# An antibody Fv against a TumE family protein

The surface covered by this binder was a face of β-strands and the loops beside it, mixing aromatic side chains with polar and positively charged ones. It belonged to a toxin-antitoxin system TumE family protein from Spirosoma.

Target sequence: MKLRIEFIDESVLYTNEYITSTIRKYAFQWQTASDSWLVRWDNVPHFPKIASFPHHRHDYRTGQEVVTDSFDVVLIDVLIYIGDQLQKA

Starting Fv: VH: DVQLVESGGGLVQPGGSRKLSCAASGFIDRWDYMHWVRQAPEKGLEWVAYIRYGPPSKYYADTVKGRFTISRDNPKNTLFLQMTSLRSEDTAMYYCARQEEDFERGLWGMDVWGAGTTVTVSS VL: DIQLTQSPASLAVSLGQRVTISCRASESVDSNGDSYLQWYQQKPGQPPKLLIYAASNLFSGVPARFSGSGSGTDFSLNIHPVEEDDIAMYFCQQSYGLPFTFGGGTKLEIK

Predicted complex (target, then binder):
Amino acid sequence: MKLRIEFIDESVLYTNEYITSTIRKYAFQWQTASDSWLVRWDNVPHFPKIASFPHHRHDYRTGQEVVTDSFDVVLIDVLIYIGDQLQKA
Amino acid sequence: DVQLVESGGGLVQPGGSRKLSCAASGFIDRWDYMHWVRQAPEKGLEWVAYIRYGPPSKYYADTVKGRFTISRDNPKNTLFLQMTSLRSEDTAMYYCARQEEDFERGLWGMDVWGAGTTVTVSS
Amino acid sequence: DIQLTQSPASLAVSLGQRVTISCRASESVDSNGDSYLQWYQQKPGQPPKLLIYAASNLFSGVPARFSGSGSGTDFSLNIHPVEEDDIAMYFCQQSYGLPFTFGGGTKLEIK
Repeated sequence: MKLRIEFIDESVLYTNEYITSTIRKYAFQWQTASDSWLVRWDNVPHFPKIASFPHHRHDYRTGQEVVTDSFDVVLIDVLIYIGDQLQKA
Repeated sequence: DVQLVESGGGLVQPGGSRKLSCAASGFIDRWDYMHWVRQAPEKGLEWVAYIRYGPPSKYYADTVKGRFTISRDNPKNTLFLQMTSLRSEDTAMYYCARQEEDFERGLWGMDVWGAGTTVTVSS
Repeated sequence: DIQLTQSPASLAVSLGQRVTISCRASESVDSNGDSYLQWYQQKPGQPPKLLIYAASNLFSGVPARFSGSGSGTDFSLNIHPVEEDDIAMYFCQQSYGLPFTFGGGTKLEIK
């Protein structure tokens, strides 16, 4: 399932989820209206040194990619996070 | 269908620089990875780097970190590999390759490859 | 880094025979229902071509005489019956952990 969700500041969340009875694979990519990247959450197993492996978060907002721990987020977790960030702006 | 064409190879002296290009025809998705893979003469394959087509995540093999920079120009559908401080062990055929992020199939491999461009590092 | 050890390094077989190529990973390449293990064929003078993805899934257009099996750390590519068109190098590749790595390759010849 792929979705495009637009927010009041015109930023966009792109989603990619695949769910079965035993497997959940996800990627959530948040970007500005001008396609500058903000945050990505995913569980693709490329970062074995991250404590939350395979779950992790890419943050691009400082101009450099920072990869950190993330819990096993679902869409509502991501929407709540983005909503909180937009209220701070 | 996606087709990839590398260019920019050639002869270069040790310590020199060279920029490779990979022109893509066809659609590259925001979810896709673009890779460079190299093969020294009569040797096996070595993964060099990837960059995501959407978010600018870039990763490098240890053998090229600090010397090579992967980049892209999405409007021109072009991938680049800037190589500096070249060494004789960098002599290889350089391939670009596309990988889809396809959760349903579980396809995590490079399904489209270019024909390659040769870099020769020699005095 | 995840090392992939292929065996044999080379072999020669008669047409119609069965070939089994082994790939052993230094640590598991499985996560969340996938094996992050691919097989590629490289004919002389050509780029690699994807044969098998996710350990056992045949890529589109690949003949059914190719098959893959295994999970965790132990994987195999099987070719039966071997045809003259199968003269090539064969490589396994893992995309589980960075840096991504290839096996050393297996050269298949027809005697």

Every structure here was modelled, and every effect on binding came from calculation rather than experiment. Numbering runs sequentially along each chain. Binder residues carry the label VH or VL, and unlabelled residues belong to the target. Each candidate was built on, and compared with, the best design so far, called the incumbent.

## The H46 loop and the W37 edge

The first candidate was VH Y33R with VL Y96L. VH Y33 had grazed R40, V44 and H46, while VL Y96 lay against P45 and F53 and hydrogen-bonded to H46 through its backbone. The result was a large predicted loss. The leucine kept P45 and the backbone bond but lost F53, and the arginine sat near R40. Charge repulsion and reduced packing could both have contributed.

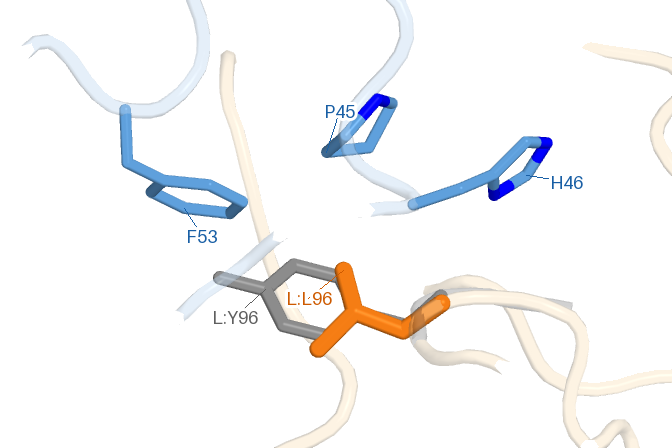
VL Y96L near P45, H46 and F53, with the old side chain gray, the new one orange and target residues blue. Here and below, any dashes link polar atoms that lie close in one sampled model; a bond that most other predictions lack is treated as absent in the text.

Next came VH R52P/P56E with VL F100G. VH R52 had hydrogen-bonded to Q29, close to the like-charged R40; VH P56 rested on W37 and Y60, and VL F100 on H46. This candidate underperformed in silico. The new proline touched W37, and the glutamate met S36, Y60 and the W37 backbone, but the glycine made no lasting contact. Losing the Q29 bond and an aromatic neighbour for H46 may have outweighed any relief of repulsion.

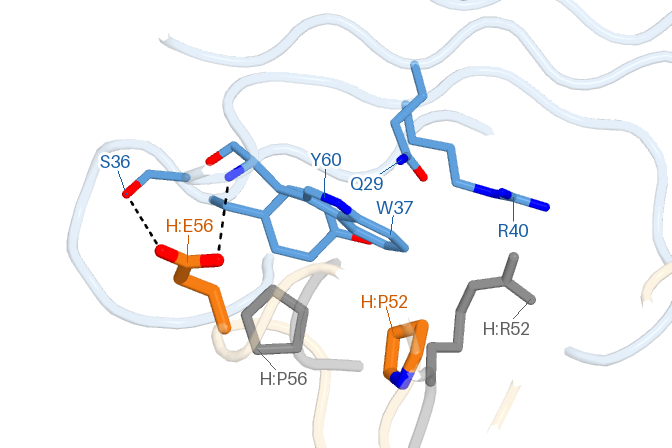
VH R52P/P56E with Q29, S36, W37, R40 and Y60.

VH P55G was combined with VL D34S/Y96Q. The proline had contacted Q29, W37 and Y60, the aspartate formed a salt bridge with K25, and the tyrosine engaged P45, H46 and F53. A predicted gain made this candidate the incumbent. The glycine only brushed W37, the serine hydrogen-bonded to K25, and the glutamine retained P45 and F53. Nearby, VH R30 paired with D35, VH Y33 settled against H46, and VH W31 shifted from T15, N16 and A27 toward W37. A more flexible loop may have allowed this adjustment, though no single mutation could be credited.

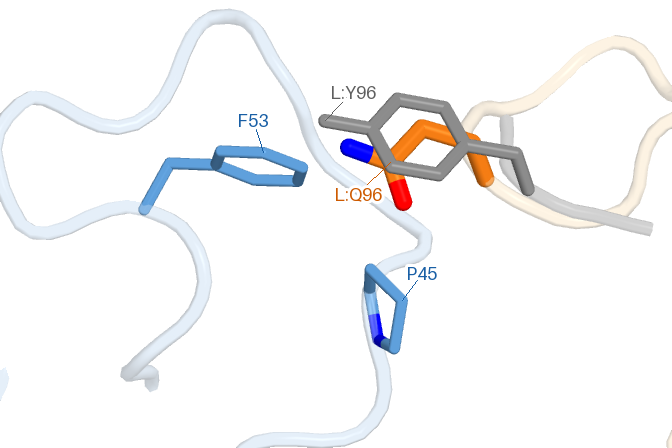
VL Y96Q beside P45 and F53.

## Around Y60, E65 and P45

In VH G54L/P56I with VL S31D, the replaced glycine had made a backbone hydrogen bond to W37, the proline touched W37 and Y60, and the serine touched P45. The predicted loss was large. The complex could not be modelled reliably, so the cause stayed open, although replacing both a glycine and a proline can change a loop's shape.

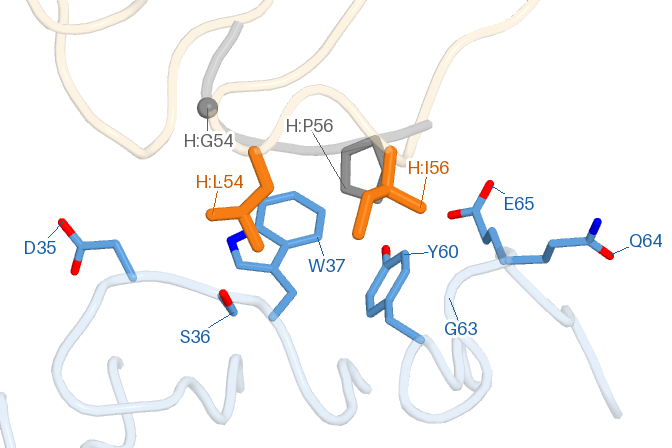
VH G54L/P56I with target residues including W37, Y60 and E65.

VH S57G/E101F with VL S31V altered a serine hydrogen-bonded to Y60 and E65, a glutamate paired with R40, and the serine beside P45. It underperformed badly in silico. No trustworthy arrangement emerged, but neither glycine nor phenylalanine could have supplied the polar side-chain bonds of the residues they replaced.

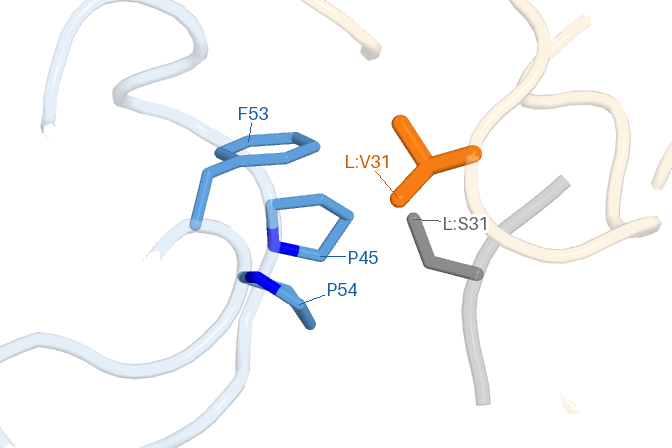
VL S31V near P45, F53 and P54.

VH S57A removed only the hydroxyl that bonded to Y60 and E65. A predicted loss followed. Alanine remained in faint contact with both, suggesting that the serine's value lay in hydrogen bonding.

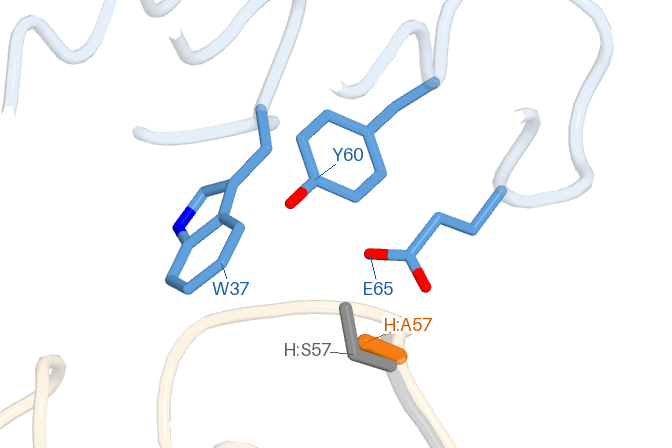
VH S57A with W37, Y60 and E65.

## The strand face from Y14 to R40

VH W31F with VL Y36V shrank two aromatics, the first lying against Y14, Q29 and W37 and the second against P45. The pair underperformed the incumbent in silico. Both new residues kept those partners, and the VL S95 backbone bonded to H46. However, hydrogen bonds disappeared from VH Y50 to H46, VL N32 to N43 and VL S34 to K25, so the cost may have been indirect.

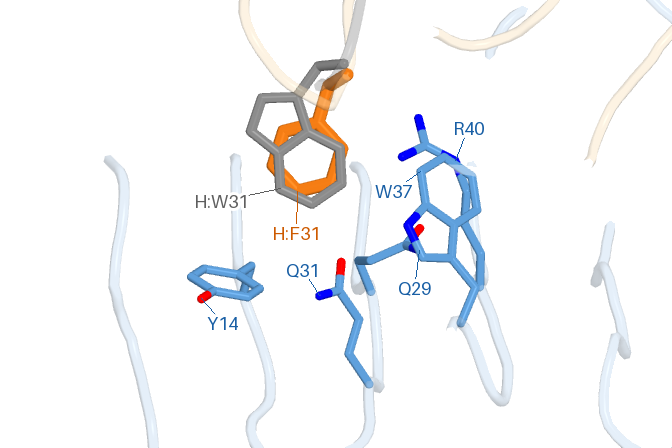
VH W31F among Y14, Q29, Q31, W37 and R40.

Another candidate joined VH Y33K/F103H to VL F100G. VH Y33 and VL F100 had both contacted H46, while VH F103 spread across N16, K25, Y26, A27 and V44. This brought a large predicted loss. The model was too uncertain to give contacts, though exchanging three aromatic rings for polar groups or no side chain plausibly removed much of the packing.

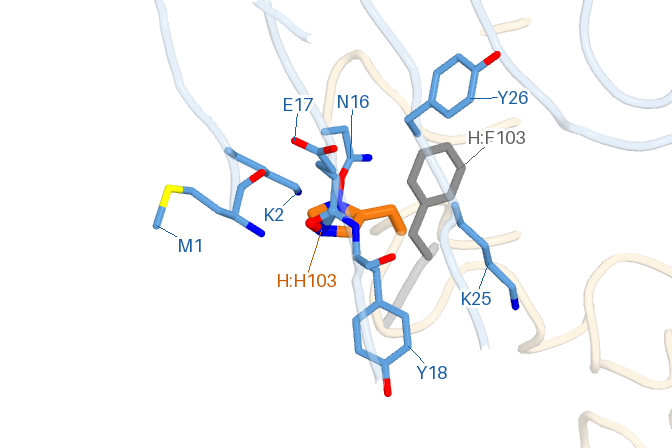
VH F103H with target residues including N16, Y18, K25 and Y26.

VH R30Q/W31F replaced an arginine that touched and hydrogen-bonded to Y14 and paired with D35, along with the tryptophan against Y14, Q29 and W37. It outperformed the incumbent in silico and took its place. The glutamine hydrogen-bonded to Q31 and W37, and phenylalanine kept the tryptophan's partners, although VH S57 lost its bond to Y60. Since VH W31F had appeared in both a loss and a gain, its companion mutations probably mattered; the glutamine's new bonds offered one explanation.

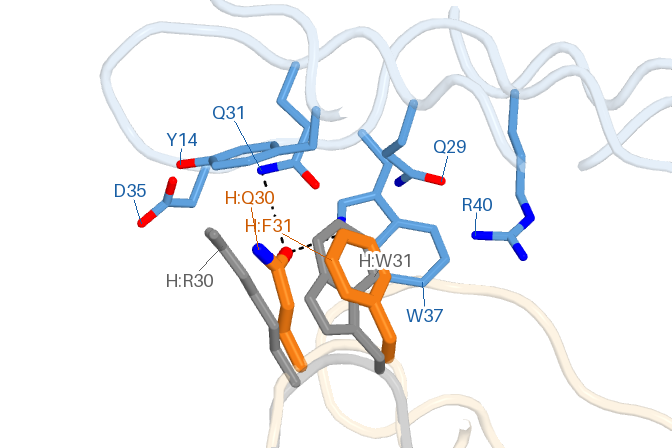
VH R30Q/W31F with Y14, Q29, Q31, D35, W37 and R40.

VH Y33W/G54E/E101Q changed the tyrosine against H46, the glycine bonded to W37 and the glutamate paired with R40. The outcome was a steep predicted loss. Tryptophan reached V44 as well as H46, but the new glutamate touched W37 without the backbone bond, and glutamine made only a hydrogen bond to R40. Extra packing, including some from VL, apparently did not compensate for the weakened polar interactions.

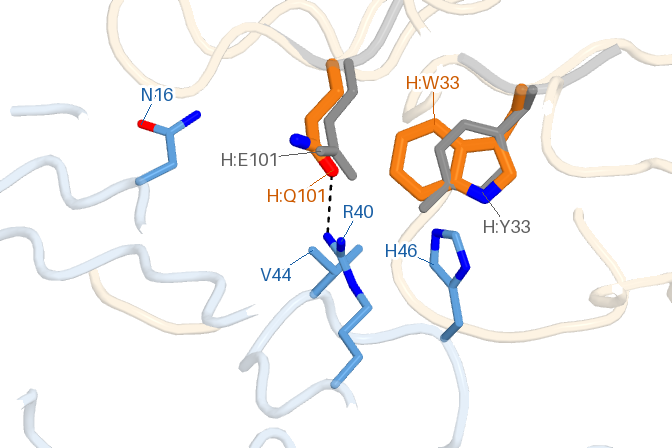
VH Y33W/E101Q near N16, R40, V44 and H46.

## K25, H46 and their neighbours

VH W108D put a small acid in place of a tryptophan that rested on V44. It produced a predicted gain and became the incumbent. The aspartate formed a salt bridge with K25, which had lacked one since VL D34S. VL N32 and VL G97 gained backbone bonds to R24 and P45 respectively, while VH P56 left W37. Because this mutation came alone, the gain was its own, probably through charge pairing and a closer fit of VL.

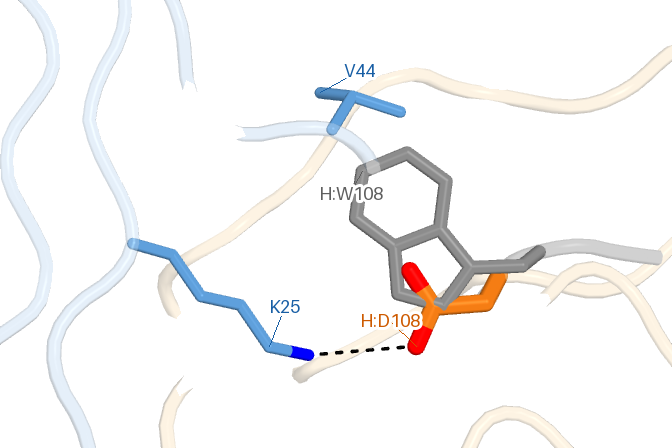
VH W108D beside K25 and V44.

VH F31L/Y59F altered the ring against Y14, Q29 and W37, and a tyrosine that lay against F47 and E65 and hydrogen-bonded to the latter. In silico, it underperformed. Leucine retained only W37, phenylalanine retained only F47, and VH Y50 lost contact with H46. Both the missing ring and the missing hydroxyl were plausible causes.

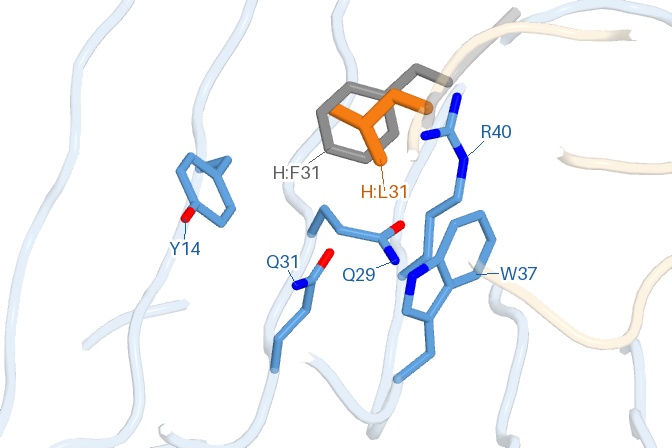
VH F31L with Y14, Q29, Q31, W37 and R40.

VL S95G trimmed a serine that only skimmed P45 and H46. Predicted binding was essentially unchanged, and the incumbent stayed. Glycine made the same marginal contacts, suggesting that the side chain had contributed little.

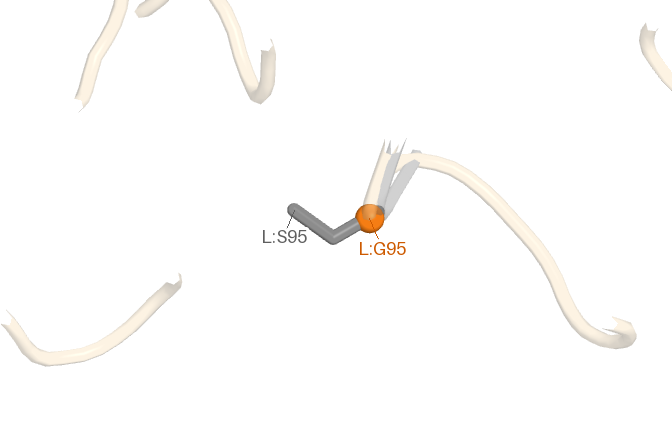
VL S95G, with no target residue close enough to be drawn.

VH Y33R, this time alone, replaced the ring against H46. It caused a large predicted loss. Arginine scarcely reached V44 and H46, and VH Y50 no longer lay against H46. Lysine and tryptophan here had also accompanied large losses, so a particular fit of tyrosine seemed a better explanation than charge alone.

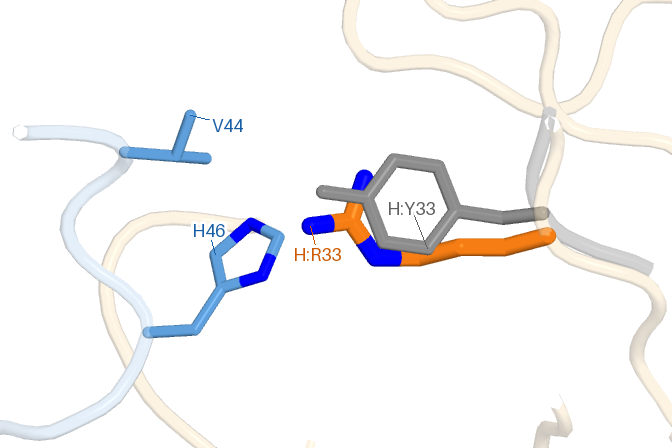
VH Y33R near V44 and H46.

VH G106S with VL L98F enlarged a glycine at the fringe of K25 and a leucine that touched H46 and shared a backbone hydrogen bond with it. The candidate showed a predicted loss. Serine bonded to K25, phenylalanine added F47 to the leucine's contacts, and VH D108 bonded to H46. However, VH Y50 lost H46 and VH Y59 lost F47, so the new contacts may simply have displaced better ones.

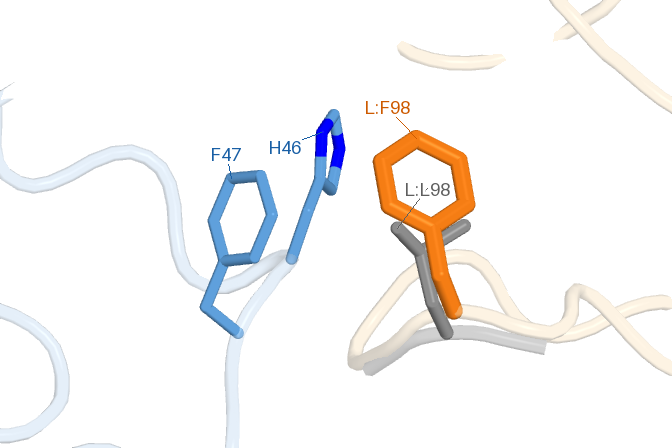
VL L98F beside H46 and F47.

## Y18 and the W37 side of the strands

VH Y33N/G55E/E104L changed residues that had contacted H46, brushed W37 and rested on Y18, respectively. It underperformed by a wide margin in silico. The asparagine and the new glutamate found no stable partner, and leucine hardly reached Y18. VH Q30, VH F31 and VH G54 all lost their interactions with W37, while new contacts formed with K2, Y14 and T15. The binder appeared to have slipped away from W37, though the responsible mutation was not isolated.

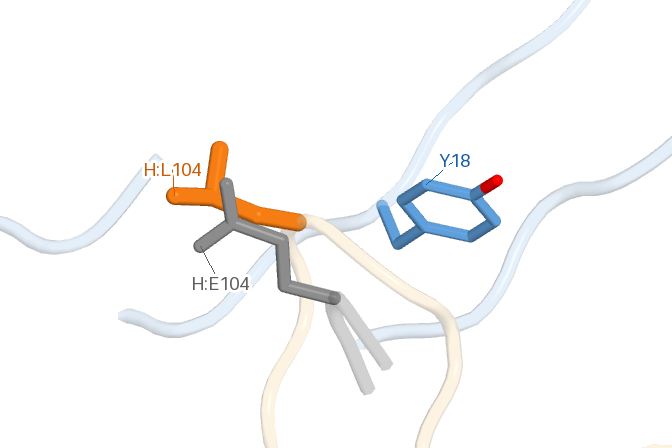
VH E104L next to Y18.

VH F31Y added a hydroxyl to the ring against Y14, Q29 and W37. There was no appreciable predicted gain or loss, so the incumbent remained. Tyrosine touched and hydrogen-bonded to Q31 but gave up Y14, apparently an even exchange.

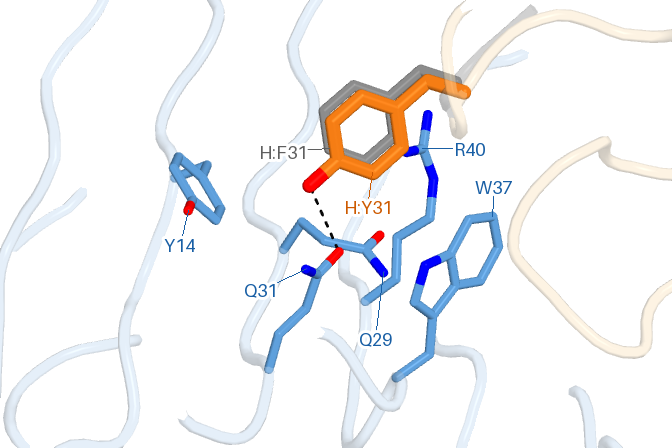
VH F31Y with Y14, Q29, Q31, W37 and R40.

## The interface as a whole

The best design carried VH R30Q/W31F/P55G/W108D and VL D34S/Y96Q. It far outperformed the starting Fv in silico, and its interface was modelled with confidence.

Final Fv: VH: DVQLVESGGGLVQPGGSRKLSCAASGFIDQFDYMHWVRQAPEKGLEWVAYIRYGGPSKYYADTVKGRFTISRDNPKNTLFLQMTSLRSEDTAMYYCARQEEDFERGLDGMDVWGAGTTVTVSS VL: DIQLTQSPASLAVSLGQRVTISCRASESVDSNGSSYLQWYQQKPGQPPKLLIYAASNLFSGVPARFSGSGSGTDFSLNIHPVEEDDIAMYFCQQSQGLPFTFGGGTKLEIK

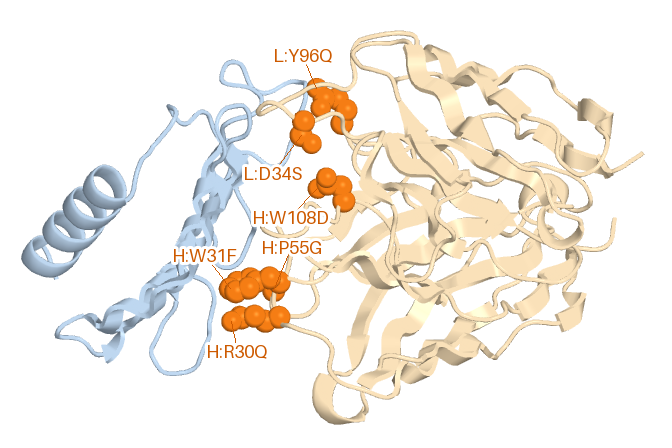
The final complex, with the target pale blue, the binder pale orange and side chains that differ from the start as orange spheres.

The clearest preferences in the predictions came from single mutations: tyrosine at VH 33 against H46, a hydroxyl at VH 57 near E65, and aspartate at VH 108 opposite K25. Phenylalanine and tyrosine served equally at VH 31, and VL 95 tolerated glycine.

Evidence from combined mutations was less direct. It favored glutamine at VH 30 near Q31 and W37, glycines at VH 54 and 55, and an acid at VH 101 facing R40. It also favored keeping VH F103 across the strands, VH Y59 at F47 and E65, and VL Y36, VL L98 and VL F100 along the P45–H46 loop. The predictions argued against arginine at VH 33, and more tentatively against stripping away these aromatics or adding contacts that pulled VH Y50 off H46 or the VH loops off W37.